Mutational analysis of a minibinder designed against a bacterial Sce7726 family protein

The target was a bacterial Sce7726 family protein, or possibly one domain of it, with the sequence: MNNNTSISRVFSKKVFEELLSLGDNVTYNYVVDKYIDKPHGKTNKEIISEIYSIMGNTYRSEYFYMNTLLNKLLIGIHNVNTATALSQVRIADHIADFVLINGVGRVYEIKSDLDNLSRLNEQLKDYYKAFSYVSVLSSEQERDKVESQLKKLGRMGDSVGIYVLSDNCTIFNRDKTKEPKAFNDALDSYTIFTLLRKKEYEKILKRYFGYLPEVPPVFYFRKCFNMFDEIPILEAQELTIKELKKRSKATKEFMDYIPYELKSIAYFYRTPKDINKFSNFLEQSYGG

The starting design was a minibinder of 85 residues: SEEDEELLKYLEEVSEKEAVAKYKEEGTPVIFIVNSHKEERFFILKGVEDPTEEDLIKMGRALKRKYPEYFIRHVVFNDELIEVE

This is the structural model for those sequences.
Amino acid sequence: MNNNTSISRVFSKKVFEELLSLGDNVTYNYVVDKYIDKPHGKTNKEIISEIYSIMGNTYRSEYFYMNTLLNKLLIGIHNVNTATALSQVRIADHIADFVLINGVGRVYEIKSDLDNLSRLNEQLKDYYKAFSYVSVLSSEQERDKVESQLKKLGRMGDSVGIYVLSDNCTIFNRDKTKEPKAFNDALDSYTIFTLLRKKEYEKILKRYFGYLPEVPPVFYFRKCFNMFDEIPILEAQELTIKELKKRSKATKEFMDYIPYELKSIAYFYRTPKDINKFSNFLEQSYGG
Amino acid sequence: SEEDEELLKYLEEVSEKEAVAKYKEEGTPVIFIVNSHKEERFFILKGVEDPTEEDLIKMGRALKRKYPEYFIRHVVFNDELIEVE
């Protein structure tokens, strides 16, 4: 088993679901046994902080990039009361790593040190079908390769933002960053519509048209799209972004409690208001 | 998985016309609808009496694993379109 693979697997939804509900997990115990010196007597919070430090010093995983992005953008520049983050957002045939919503929707595609760039341009083309602002977050080492790929996209590529996660874990290095520009030429009504849950597109249609389709259920999704397709595309996008912004469940109080290393796990957790569930695990001594 | 294959045996893929005809004939058929970009596929539940919503969720998840390129999943159940994850 690759050391970097096992360490990064600790920071996963499955592992933390088990840790928070059962107080135990085989992947966590394996990593603790292999990498943590004298773990008995330490709290799980201390152990997780040590594992995160090891991950940041060896291979910065996609979780490391995501967690840094969430800490720096959602919490550092905005706040959970005025902005919403979404992860793993399906946009047409691709899945976007991170979307930040504060007035407008901004897609961030993470390209960690281990990623292959061969699919980047296909991913970005899909993201522009729903979002006007698209950026790539890369390492310092991969920045030039990312830029070379973006040049193949012409004017679309000129609009793509570039951010770099530095060796010092900063993102906004003025010499290496490029701010995204709006690109609206590829917006697609169907792709935008498919971002929405049923209750969300029903709210949009009800407000905009004053009614919902009265058709058999087998036709309902398609008929709702046909109505949505009549909305001017930029207005449809704006209405969709407003609904997506409402999806955040996390409170400032909860996020203030959560340690830096776990902000991303906690923000996207099923119940990101339950301080006791996290504190019960984090403050417990390892091995009891 | 073997459990998925067992669940999926109760689903018969049909055309849109067949799904619509079934809905009009029975009024409360159980029909799964999966979408990719620009494409819909329809599956009718057969041989299961009184399915629970939990049963339908499990079947929808089995469809997700079998056809991962179809990322939108719905089921018509009790005369309502229900999202399946």

All structures and effects on binding described here were inferred by computation, and none was observed experimentally.

(1) The first variant carried V76S, and its predicted affinity fell far below that of the starting design. V76, on strand 4 of the binder, had rested against P217 and V218 of the target. With serine in its place, no bound arrangement could be modelled with confidence, so there were no new contacts to compare. Proline and valine present a hydrocarbon surface, which a smaller, polar side chain would probably cover poorly while finding no partner for its hydroxyl group. The starting design was retained.

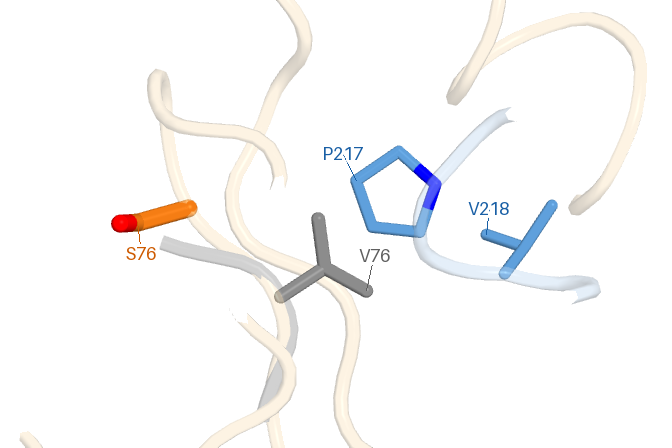
Close-up of V76S laid onto the earlier design's pose, with the old side chain in gray, the new one in orange, and target residues P217 and V218 in blue. The close-ups each come from a single predicted structure, whose polar contacts are dashed; some don't hold up in repeat predictions, and the text doesn't count them.

(2) E83K, a charge reversal on strand 5, was predicted to destabilize the complex severely. The original glutamate lay against target residues R197 and K198 and formed a hydrogen bond with the backbone of K198, whereas the lysine variant could not be placed reliably on the target. A lysine would bring positive charge next to two basic residues and could not accept a hydrogen bond as the carboxylate could. Either effect may have contributed, and E83 was kept.

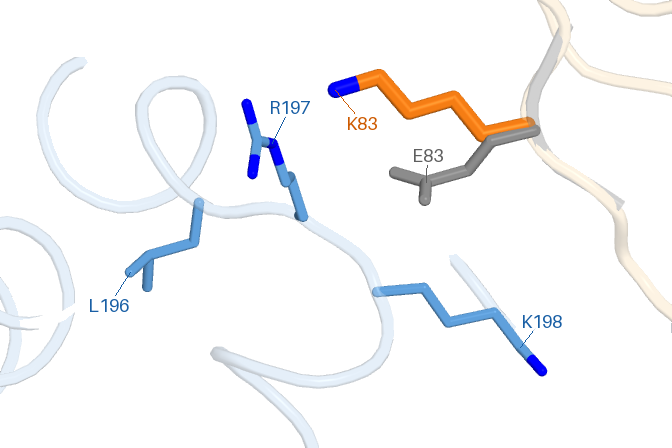
E83K superimposed on the earlier design's pose, beside target residues L196, R197 and K198.

(3) The conservative mutation E16D, in helix 2, was expected to reduce affinity. E16 had formed a salt bridge with target R222, while the aspartate, shorter by one methylene group, lay against target F219 instead. The effect spread beyond the mutated site. Binder E40 also lost its salt bridge with R222, and binder F71 and I72 lost contact with target R90 and T194, respectively. R222 now formed hydrogen bonds with the binder backbone at S36, H37 and E39, but these apparently did not compensate. The reach of the acidic side chain thus seemed to matter even when its charge was preserved, and the mutation was discarded.

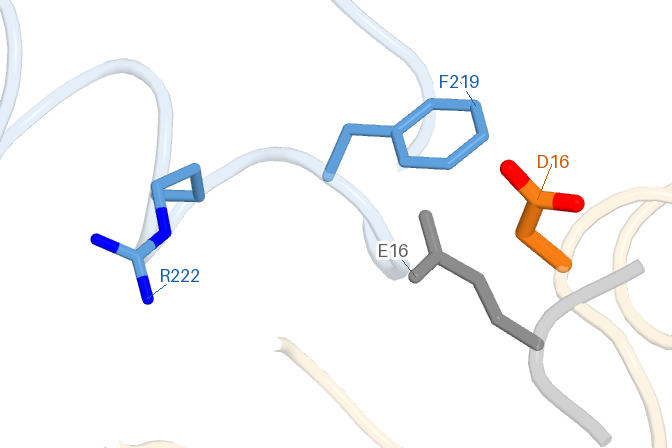
The E16D site with target residues F219 and R222.

(4) When N35L and F71E were introduced together, predicted affinity fell sharply. N35, on strand 2, had touched target F221, and the loop residue F71 had leaned on target R90. No dependable model of the complex emerged for the variant. In principle, leucine could suit an aromatic neighbour and glutamate could pair with arginine, but such pairings require suitable geometry as well as compatible chemistry. The loss could not be assigned to either mutation alone, and neither was carried forward.

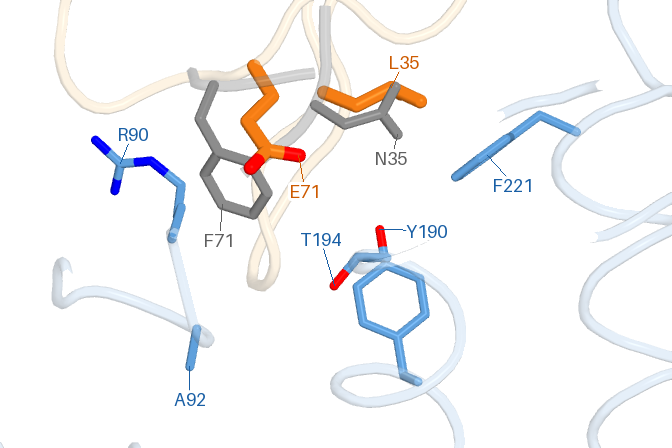
F71E and N35L laid onto the earlier design's pose, with target residues R90, A92, Y190, T194 and F221.

(5) V76W was predicted to diminish binding greatly. The contacts of valine with target P217 and V218 gave way to a complex whose arrangement was uncertain. Since tryptophan is largely nonpolar, hydrophobic character alone did not appear sufficient at this strand 4 position. Taken with the serine variant, the result suggested a site of limited size, which a compact branched side chain filled and an indole ring would crowd. The starting sequence remained the best design so far.

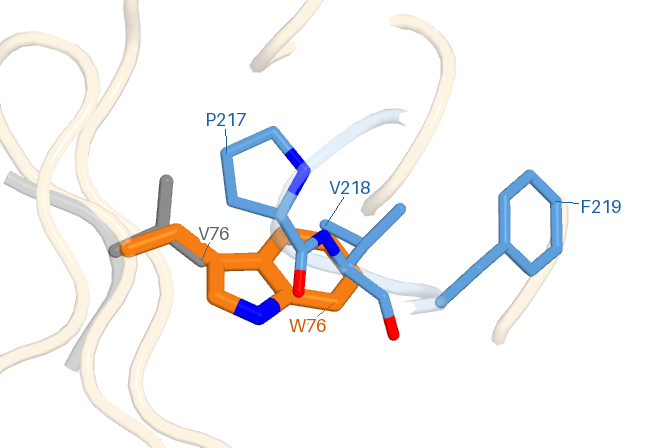
V76W overlaid on the earlier design's pose, near target residues P217, V218 and F219.

(6) The next variant combined I33M with V76R and was expected to reduce affinity by a wide margin. I33 on strand 2 and V76 on strand 4 had both contacted target V218, with V76 also reaching P217, but the variant had no well-defined position on the target. A long, charged arginine would plausibly be a poor match for this small nonpolar patch, in keeping with the other replacements of V76. The part played by the more flexible methionine could not be separated out, and both mutations were dropped.

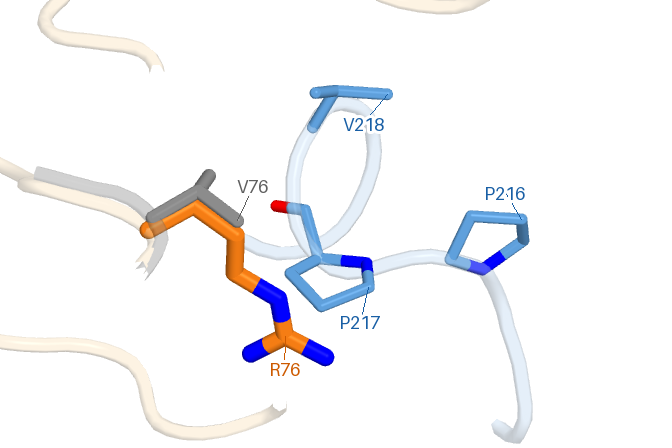
V76R laid onto the earlier design's pose, with target residues P216, P217 and V218.

(7) With L81N, on strand 5, predicted affinity fell steeply. Leucine had nestled against target Y220 and F221, and the model of the asparagine variant was too uncertain for its contacts to be interpreted. The two side chains are broadly similar in size, which pointed to polarity as the likely cause. An amide is costly to remove from water, and aromatic rings offer it little in return. Leucine was retained.

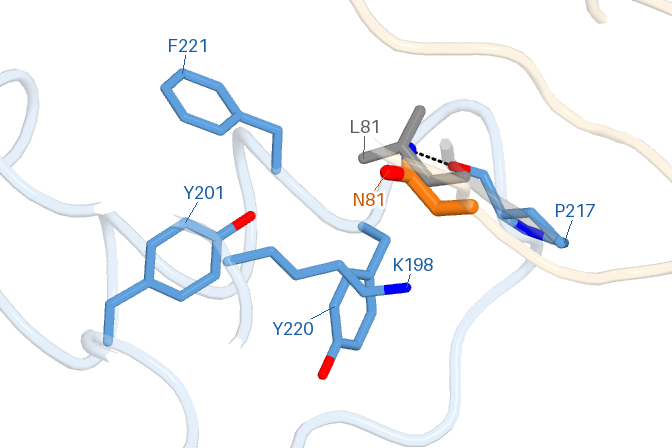
The L81N site with target residues K198, Y201, P217, Y220 and F221.

(8) D55Q, in helix 3, was expected to enhance affinity. Neither the aspartate nor the glutamine made a persistent contact with the target, and the only contact gained lay elsewhere, between binder D79 and target P217. Removing a negative charge may have influenced the binder's conformation or electrostatics, but the contacts offered no direct explanation. This variant became the best design so far, and D55Q was carried forward.

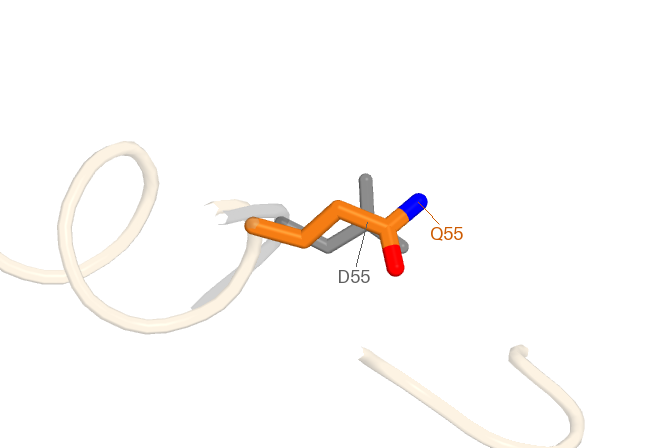
Close-up of D55Q, with no target residue near enough to be drawn.

(9) Added to the D55Q design, H74Y was predicted to destabilize the complex. The histidine, on strand 4, had lain against target F221. Tyrosine preserved that contact and added a hydrogen bond to target Y201, while binder L81 lost its contact with target F221 and gained one with K198. In this sequence, accommodating the larger ring may have cost more in nonpolar packing than the hydrogen bond returned. The variant was not adopted.

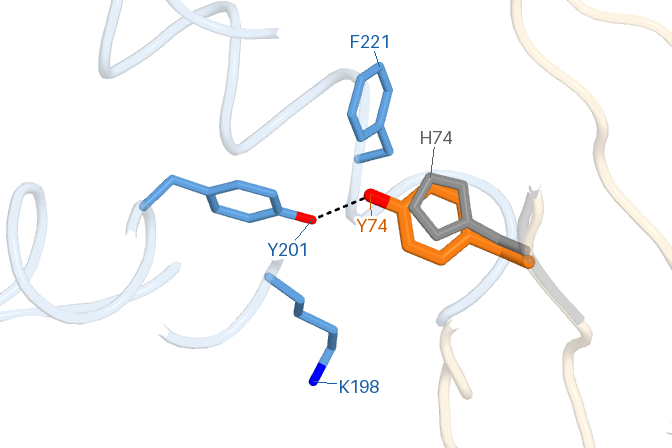
H74Y shown with target residues K198, Y201 and F221.

(10) The loop mutation T28I left predicted affinity essentially unchanged. Position 28 had no lasting contact with the target as either threonine or isoleucine, so the added hydrophobic surface presumably had nothing on the target to cover. The design carrying D55Q alone remained the best so far.

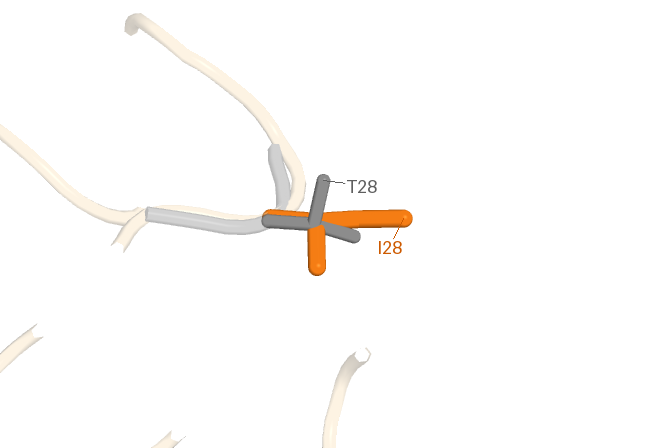
Close-up of T28I, where no target residue lies close enough to be shown.

(11) Predicted affinity fell with F71Q. In the best design so far, this loop phenylalanine lay against target R90 and T194. Glutamine stayed in contact with R90 and formed hydrogen bonds with target D93 and the backbone of target A92, but no longer met T194. Hydrogen bonds near a protein surface often merely replace those made with water, so the broad face of the aromatic ring was probably worth more than the new polar contacts. F71 was kept.

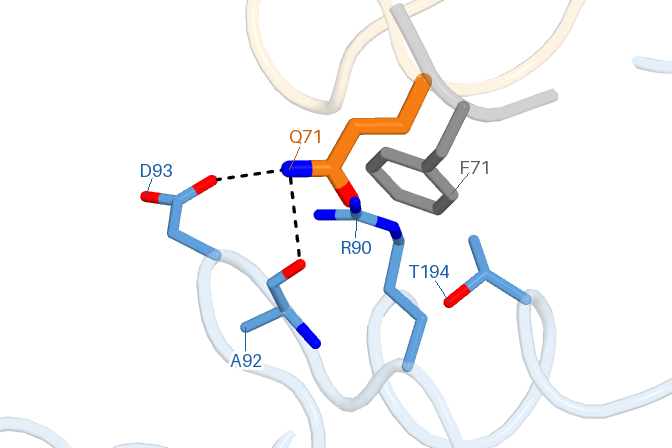
The F71Q site with target residues R90, A92, D93 and T194.

(12) Together, V76S and L81S were predicted to diminish binding drastically. V76 had covered target P217 and V218, and L81 had covered target Y220 and F221. With serine at both positions, no credible binding mode was found. The pair removed nonpolar bulk from strands 4 and 5 opposite the same hydrophobic stretch of the target. Because V76S alone had already caused a large predicted loss in the starting design, the contribution of L81S remained unknown. Both were rejected.

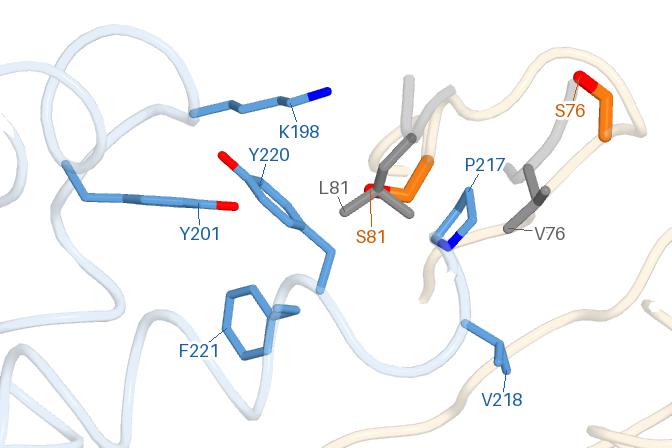
L81S and V76S with target residues K198, Y201, P217, V218, Y220 and F221.

(13) K38G, on strand 3, was then combined with H74Y, and predicted affinity rose far above that of the best design so far. K38 had made no stable contact with the target, and the glycine only grazed target Y190. Y74 kept the histidine's contact with target F221, again formed a hydrogen bond with Y201, and now also lay against K198. The surrounding interface shifted as well. Binder F32 and V34 came to rest on target F221, and the backbone of binder N35 formed a hydrogen bond with target Y190. In exchange, binder Y23, I33 and N35 lost their respective contacts with target P217, V218 and F221. This variant differed from the ninth only by K38G, so glycine made the difference when tyrosine was present, perhaps because its conformational freedom let strand 2 settle differently on the target. K38G was not tested alone, which left open whether the tyrosine was needed. Both mutations were carried forward.

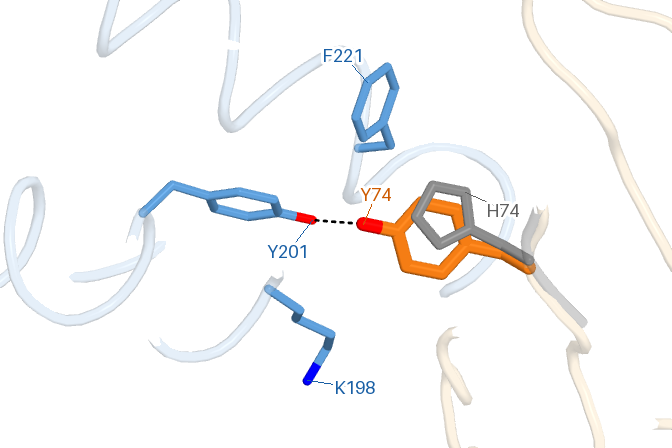
Close-up of H74Y beside target residues K198, Y201 and F221.

(14) In this new background, V76S was expected to reduce affinity substantially. Valine had still been seated against target P217 and V218, whereas serine only brushed them. Binder Y23 regained its contact with P217, which evidently did not offset the change. The result supported the inference that this patch needed a closely fitting nonpolar side chain even after the interface had rearranged, and valine was retained.

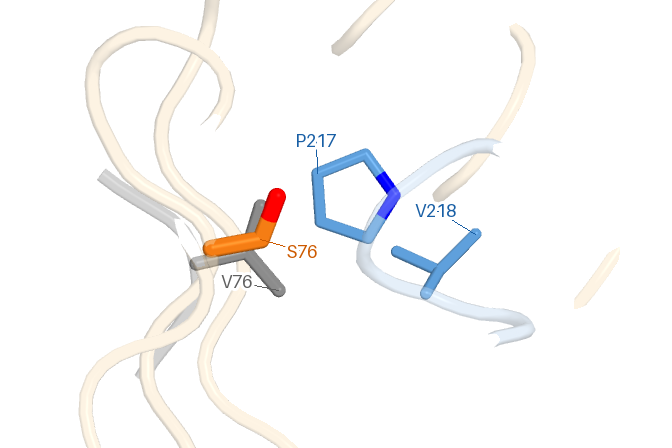
The V76S site with target residues P217 and V218.

The best design overall was variant 13, which carried K38G, D55Q and H74Y. Its interface was modelled with confidence, and its predicted affinity was far higher than that of the starting design. Its sequence was: SEEDEELLKYLEEVSEKEAVAKYKEEGTPVIFIVNSHGEERFFILKGVEDPTEEQLIKMGRALKRKYPEYFIRYVVFNDELIEVE

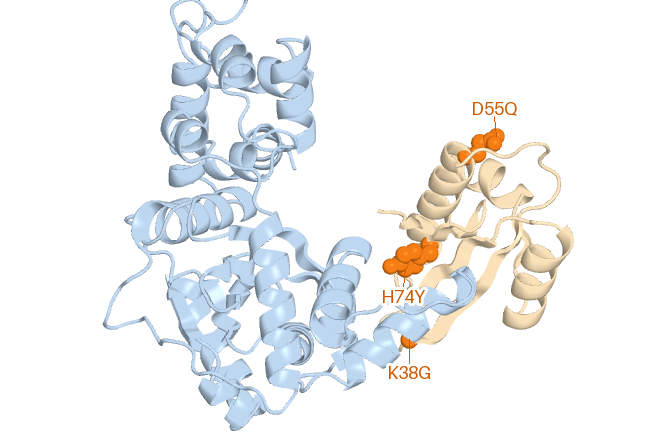
The whole final complex, with the target in pale blue, the binder in pale orange, and the side chains that differ from the starting design as orange spheres.

Taken together, the predictions favored a binder that covered the target's hydrophobic stretch from P217 to F221 with well-fitted nonpolar side chains. The clearest preference was for a compact valine at binder position 76, opposite P217 and V218, along with leucine at position 81, which in the final model met target K198, P217 and Y220. Binder F32, V34, I72 and Y74 surrounded target F221, and binder V20 and F42 helped cover V218, although of these positions only 74 was varied.

Around this core, the models favored glutamates facing the target's basic residues, with binder E16 and E40 reaching R222 and binder E83 lying beside R197 and K198. At position 71, opposite target R90 and T194, they preferred phenylalanine to glutamine. Tyrosine at position 74 was favored only in the company of glycine at position 38, and glutamine was preferred to aspartate at position 55, away from the interface. The predictions argued against polar, charged or bulky residues at position 76, a polar residue at 81, a shorter acid at 16 and a positive charge at 83, and against giving up established nonpolar packing merely to add a side-chain hydrogen bond.